Design review of a minibinder against a bacterial polymerase nucleotidyl transferase domain

The binder covers a target surface made of a helix bearing exposed phenylalanines and charged side chains, a neighbouring strand, and the adjoining loops. The target is a bacterial polymerase nucleotidyl transferase domain-containing protein, possibly just one domain of it. All structures and binding effects here are computed, not measured, and may be mistaken.

Target sequence: MDKKEILEAISRQKLYLHEKYHVKNIGVFGSVARDEQTENSDVDVLVEFESPIGFFEFVRMEDFLSGILRKKVDLVSRKALKSAMKDDVLKETIYV

Starting binder, 82 residues: SRRELRYLLRKALKQVRRARDGEPTAFEDPRDVVREIVRGAEELLRGDEEKVEELREIMDAVDSADVDDLLDMLREIMRIVR

Here is the predicted structure of the unmutated complex.
Amino acid sequence: MDKKEILEAISRQKLYLHEKYHVKNIGVFGSVARDEQTENSDVDVLVEFESPIGFFEFVRMEDFLSGILRKKVDLVSRKALKSAMKDDVLKETIYV
Amino acid sequence: SRRELRYLLRKALKQVRRARDGEPTAFEDPRDVVREIVRGAEELLRGDEEKVEELREIMDAVDSADVDDLLDMLREIMRIVR
Repeated sequence: MDKKEILEAISRQKLYLHEKYHVKNIGVFGSVARDEQTENSDVDVLVEFESPIGFFEFVRMEDFLSGILRKKVDLVSRKALKSAMKDDVLKETIYV
Repeated sequence: SRRELRYLLRKALKQVRRARDGEPTAFEDPRDVVREIVRGAEELLRGDEEKVEELREIMDAVDSADVDDLLDMLREIMRIVR
């Protein structure tokens, strides 16, 4: 999958993610956002929630996204970003 | 199930190691992850009084744990639920 295909696949799930997992915003960062991905690259996904979810639900969401993308997804919560890396991640994130 | 909990434990270990190393994570506070794992293990092992007591001792220590303590706790929970 290229960047456009990844973004479209996630975009088709936005209503489900909002309803099931309380997702407010979701985007892609890292090597995919920079067009540097290889076939074995993880997909870095940044998520912001409208309301908190537990760790078990977070893992289920990560596994769900990995299934639709057929790639390993590295799901990161915006709220958990440390100050030192926050600007860099937010700058490169492509929101769907 | 025991298999599902071990999977979640491996995921939790990865996330807590990332927090230790300053990498992006799933959570703000790794202690919350450990608490959720302990509660899941207690439910799985309901009826095994010795193992449930071990898990409660871990829970009691979580509030004062640093990240290295939390990694040790996750490894101990993995042993308990083996």

The binder meets this surface with its first two helices and the loop between them. Each step mutates the template, meaning the best binder so far.

Step 1 is T25→R, in the loop, where the threonine makes a backbone-to-backbone hydrogen bond with target S77. The model reports improved binding, and the variant becomes the template. R25 only grazes target V76 and A80, and binder P24 leaves V76, so the contacts do not explain the gain.

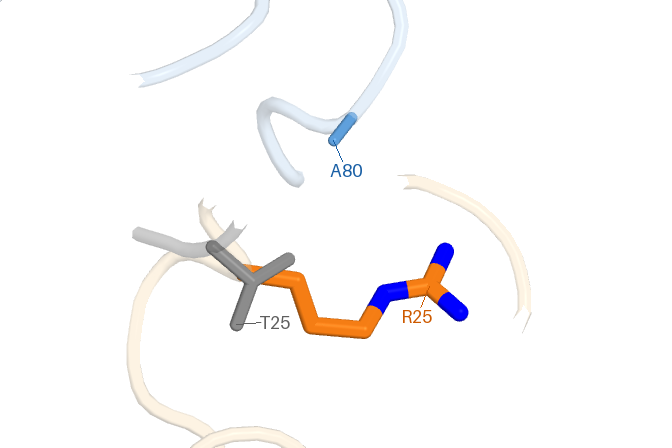
T25→R near target A80, with the old side chain gray, the new one orange and the target blue. The close-ups each come from a single predicted structure, whose polar contacts are dashed; the description keeps to bonds found in a majority of the models.

Step 2 is K11→H, in helix 1. The lysine rests on target V59 and forms a salt bridge with target E62. Against the template, predicted binding is inferior. Histidine packs on target F55 and V59 but loses the bridge, probably because it is shorter and mostly uncharged.

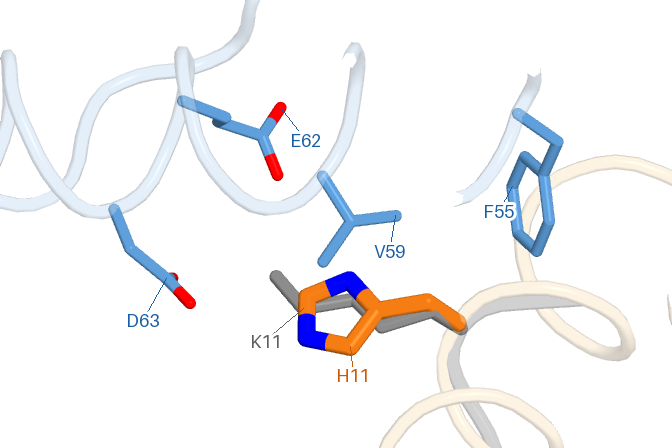
K11→H with target F55, V59, E62 and D63.

Step 3 is L8→R + F27→G. L8, in helix 1, lies against target F56 and V59, while the loop's F27 touches target G54, F55 and F58. The variant shows a large loss in predicted affinity, and the model cannot place it reliably. Charge on a hydrophobic patch or loss of the ring could be responsible.

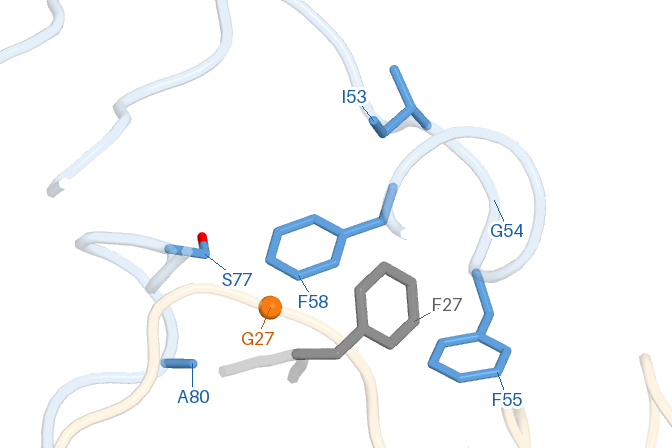
F27→G, overlaid on the template's pose, near target G54, F55 and F58.

Step 4 is A12→L + R25→M. A12, in helix 1, sits against target F55, and R25 brushes target V76 and A80. Binding would probably be severely compromised, and no dependable pose emerges. Leucine may crowd F55, but its effect cannot be separated from losing the arginine.

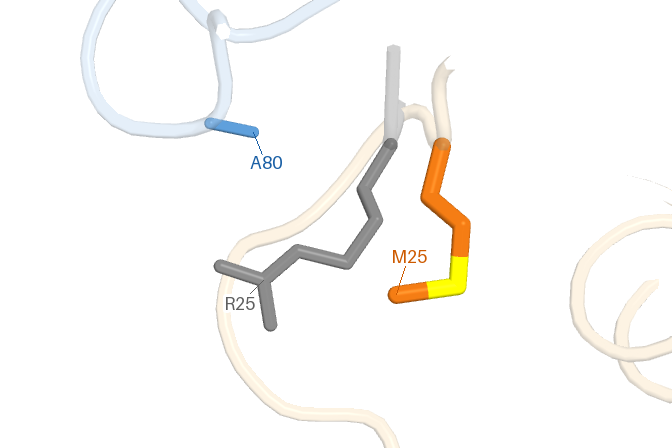
R25→M near target A80.

Step 5 is L8→Q + E28→N. L8 contacts target F56 and V59, and the loop's E28 pairs with target K79. The model returns impaired binding. Q8 keeps both contacts and hydrogen-bonds to the F56 backbone, while N28 has no lasting partner. The new bond seems not to repay the lost hydrophobicity, the lost salt bridge, or both.

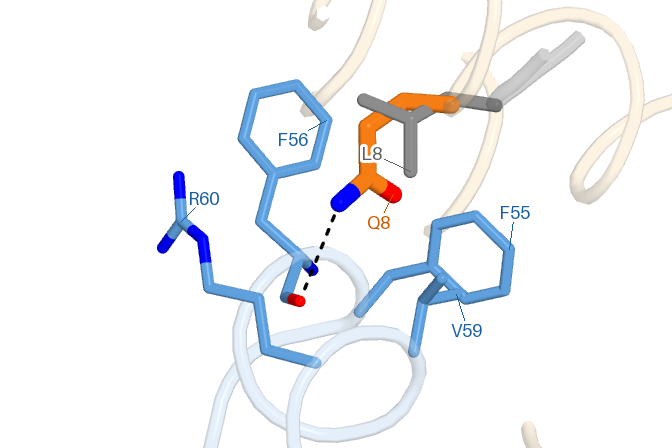
L8→Q with target F55, F56, V59 and R60.

Step 6 is Q15→E + E23→K. Q15, in helix 1, leans on target F55, and the loop's E23 just reaches target K82. Predicted binding is superior, and both mutations enter the template. E15 stays on F55, K23 packs on target M85, and binder R25 gains a salt bridge with target E62. Better charge matching around the loop may help, though neither mutation is tested alone.

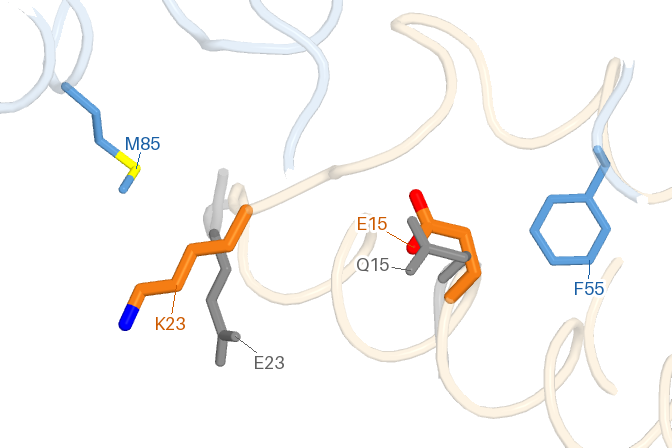
Q15→E + E23→K with target F55 and M85.

Step 7 is E57→R, at a helix 3 position with no regular target contact. Predicted affinity is about level with the template, which is retained. The arginine also finds no partner, so the charge reversal is probably too remote to matter.

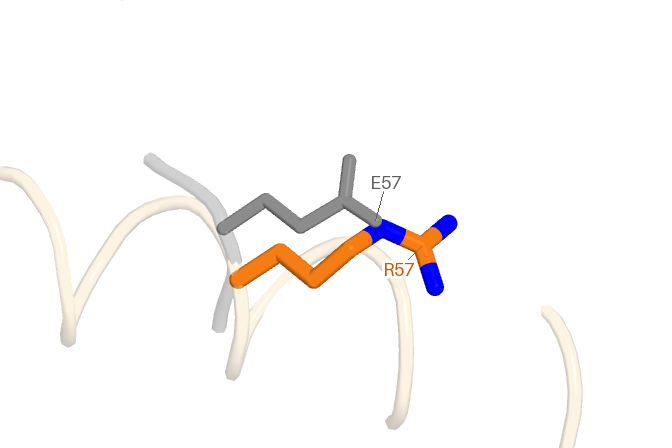
E57→R, with no target residue close enough to draw.

Step 8 is E36→L, in helix 2. The glutamate packs on target G54 and F55 and hydrogen-bonds to the F55 backbone. Binding is expected to be badly compromised. Leucine keeps the packing but cannot make the bond, which suggests that this backbone needs a polar partner despite its hydrophobic surroundings.

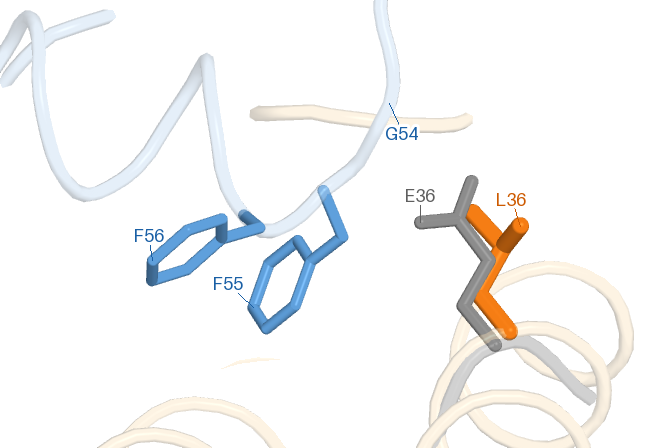
E36→L with target G54, F55 and F56.

Step 9 is R25→T + D69→E. In this template R25 forms salt bridges with target E62 and D74, packs on V76, and hydrogen-bonds to the backbones of L75 and S77. Binder D69, in helix 4, has no stable target contact. The model gives greatly impaired binding. T25 only skims the target and E69 stays clear of it, so losing the arginine's network is the likelier cause.

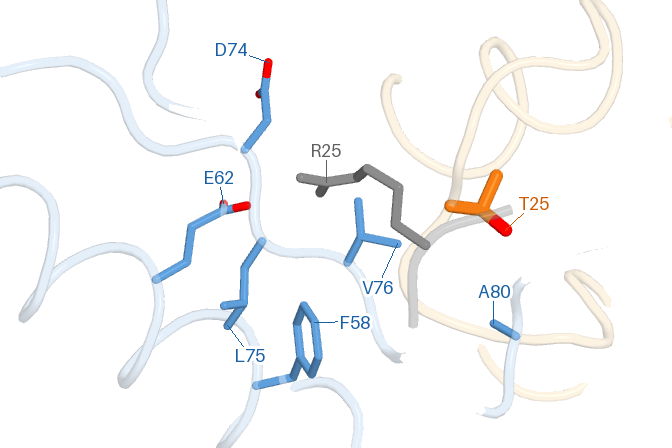
R25→T with target E62, D74, L75 and V76.

Step 10 is E15→M + E36→R. Both glutamates touch target F55, and E36 also bonds to its backbone. Predicted binding is far inferior, with no trustworthy pose. Arginine cannot accept a hydrogen bond as glutamate does, which fits step 8, but M15 may contribute too.

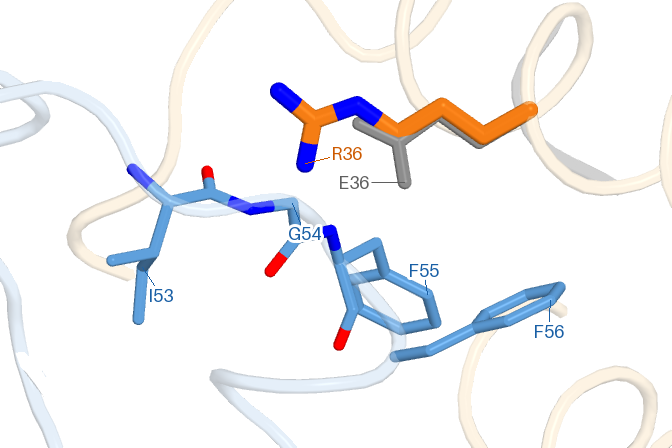
E36→R, overlaid on the template's pose, near target G54, F55 and F56.

Step 11 is R25→H + E28→F. R25 links target E62 and D74, and E28 rests on target K79. The variant loses predicted affinity. H25 makes only glancing contacts and F28 no persistent ones. Histidine probably lacks the reach and charge for the acidic pair, although both mutations remove interactions.

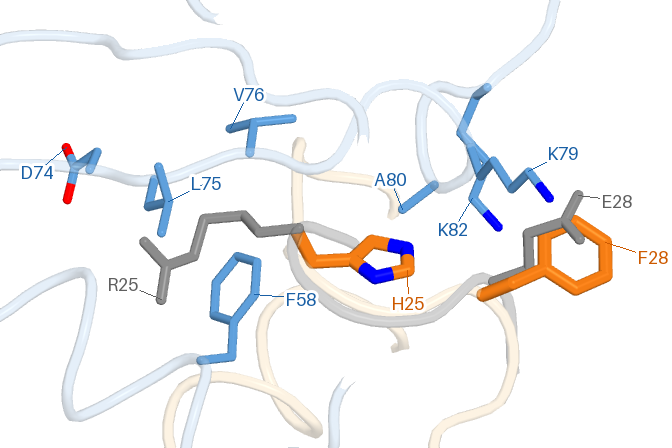
R25→H + E28→F with target D74, V76, K79 and A80.

Step 12 is R25→Y alone, replacing the same salt bridges and backbone bonds. Binding would likely be compromised. Tyrosine merely brushes target V76 and A80. This single mutation suggests that a large polar ring cannot stand in for a long, positive side chain.

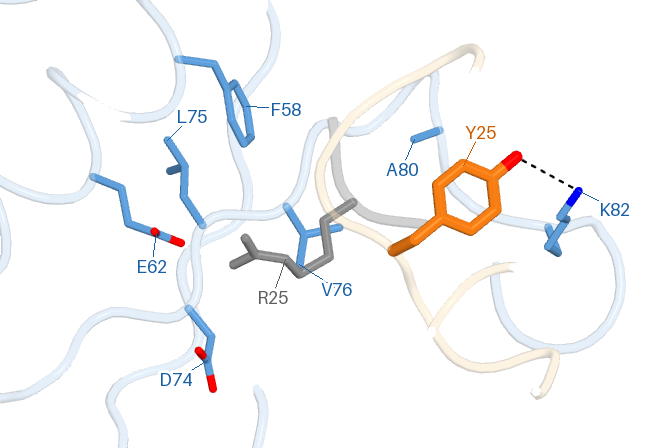
R25→Y with target E62, D74, V76 and A80.

Step 13 is R25→E + A26→M, changing the arginine that pairs with target E62 and D74 and the loop alanine on target F55 and F58. The model indicates impaired binding. E25 keeps the bond to target S77 but puts negative charge beside both acids. M26 adds contact with target G54, yet repulsion plausibly outweighs any benefit.

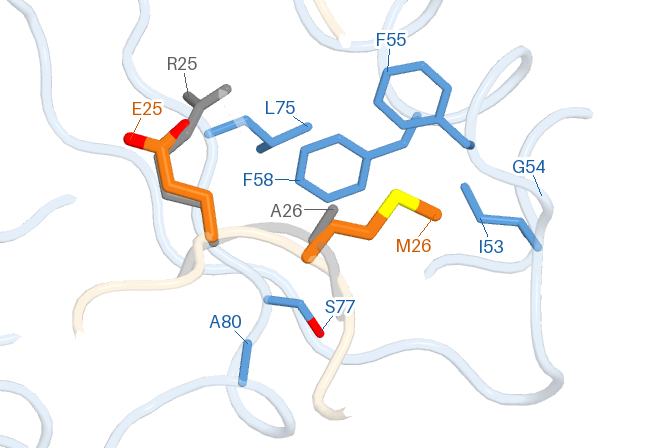
R25→E + A26→M with target G54, F55, F58 and S77.

Step 14 is Y7→F + E15→M, both in helix 1. Y7 packs on and hydrogen-bonds to target D63, and E15 touches target F55. Computed binding is much inferior to the template's. F7 contacts target V59 instead, M15 spans target F55 and F58, and binder R25 loses target E62. The missing hydroxyl is a plausible cause, but M15 also appears in step 10 and remains suspect.

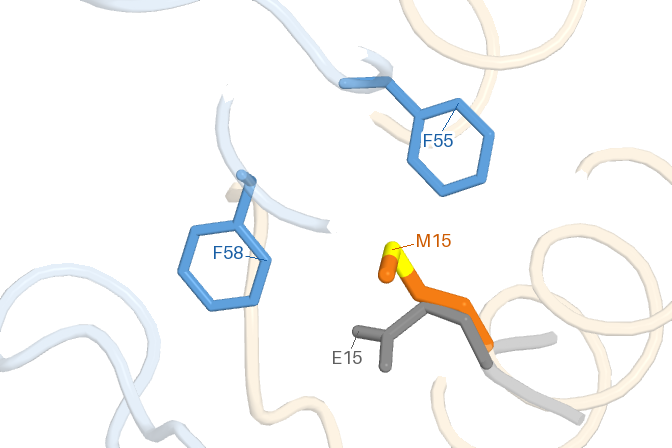
E15→M with target F55 and F58.

Step 15 is Y7→L + L8→Y, changing the partners of target D63 and of target F56 and V59, respectively. Predicted affinity falls sharply. L7 disengages. Y8 keeps the packing and hydrogen-bonds to target R60, but binder E4 loses its salt bridge to that arginine. As in step 14, losing the tyrosine's bond to D63 may matter, though it is never isolated.

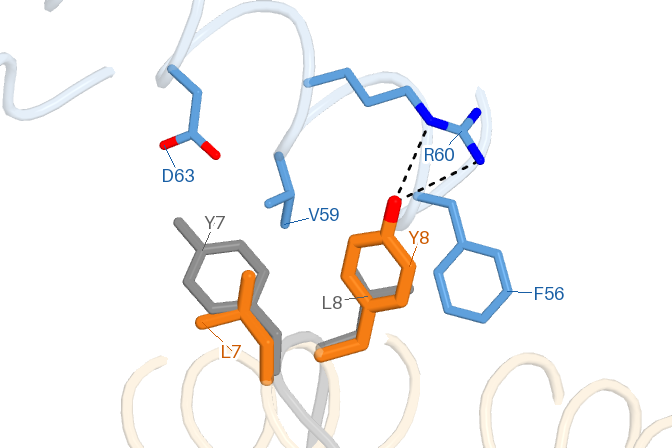
Y7→L + L8→Y with target F56, V59, R60 and D63.

Step 16 is F27→G + E28→P, in the loop. F27 lies on target G54 and F55, and E28 on target K79. Binding would probably be improved, and the pair is kept. Both new residues touch the target only lightly, while binder R25 gains packing on target D74 and loses the bridge to target E62. The contacts do not explain the gain, though glycine and proline may favor a better loop shape. Tolerance of G27 here points toward L8→R as the problem in step 3, albeit on a different template.

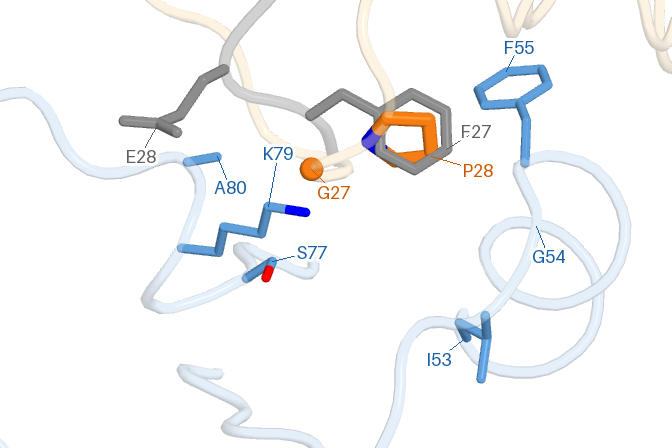
F27→G + E28→P with target G54, F55, S77, K79 and A80.

The best design overall carries Q15→E + E23→K + T25→R + F27→G + E28→P. Its modelled interface is confident, and it is predicted to bind far better than the starting binder.

Final binder: SRRELRYLLRKALKEVRRARDGKPRAGPDPRDVVREIVRGAEELLRGDEEKVEELREIMDAVDSADVDDLLDMLREIMRIVR

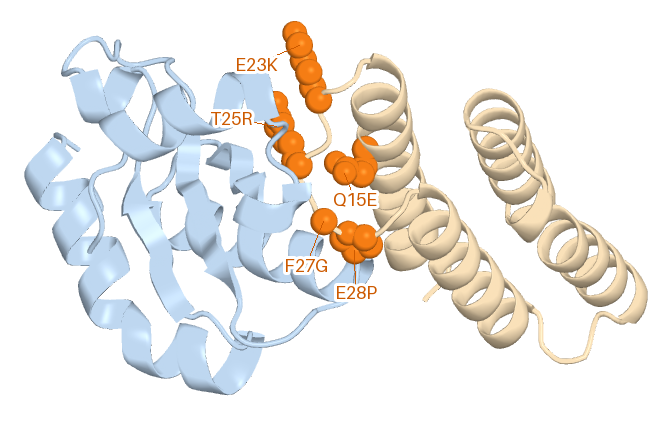
The final complex, with the target pale blue, the binder pale orange and the mutated side chains as orange spheres.

The predictions favor a hydrophobic core over target F55, F56, F58 and V59, supplied by binder L8, A12, A26, V33 and I37, with specific polar partners around it. Single mutations give the clearest support to three binder positions: glutamate at 36 to accept hydrogen bonds from the target's F55 and F56 backbone, arginine at 25 to pair with target D74 along the strand, and lysine at 11 for target E62. Paired mutations suggest, less firmly, keeping tyrosine at 7 for target D63, leucine at 8 and a small residue at 12. The best design also retains the salt bridge from binder E4 to target R60.

The models disfavor neutral or acidic residues at binder position 25, leucine or arginine at 36, and probably charge at 8. Added hydrophobic contact does not appear to make up for lost polar bonds, while the loop at binder positions 27 and 28 can give up packing and still improve predicted binding.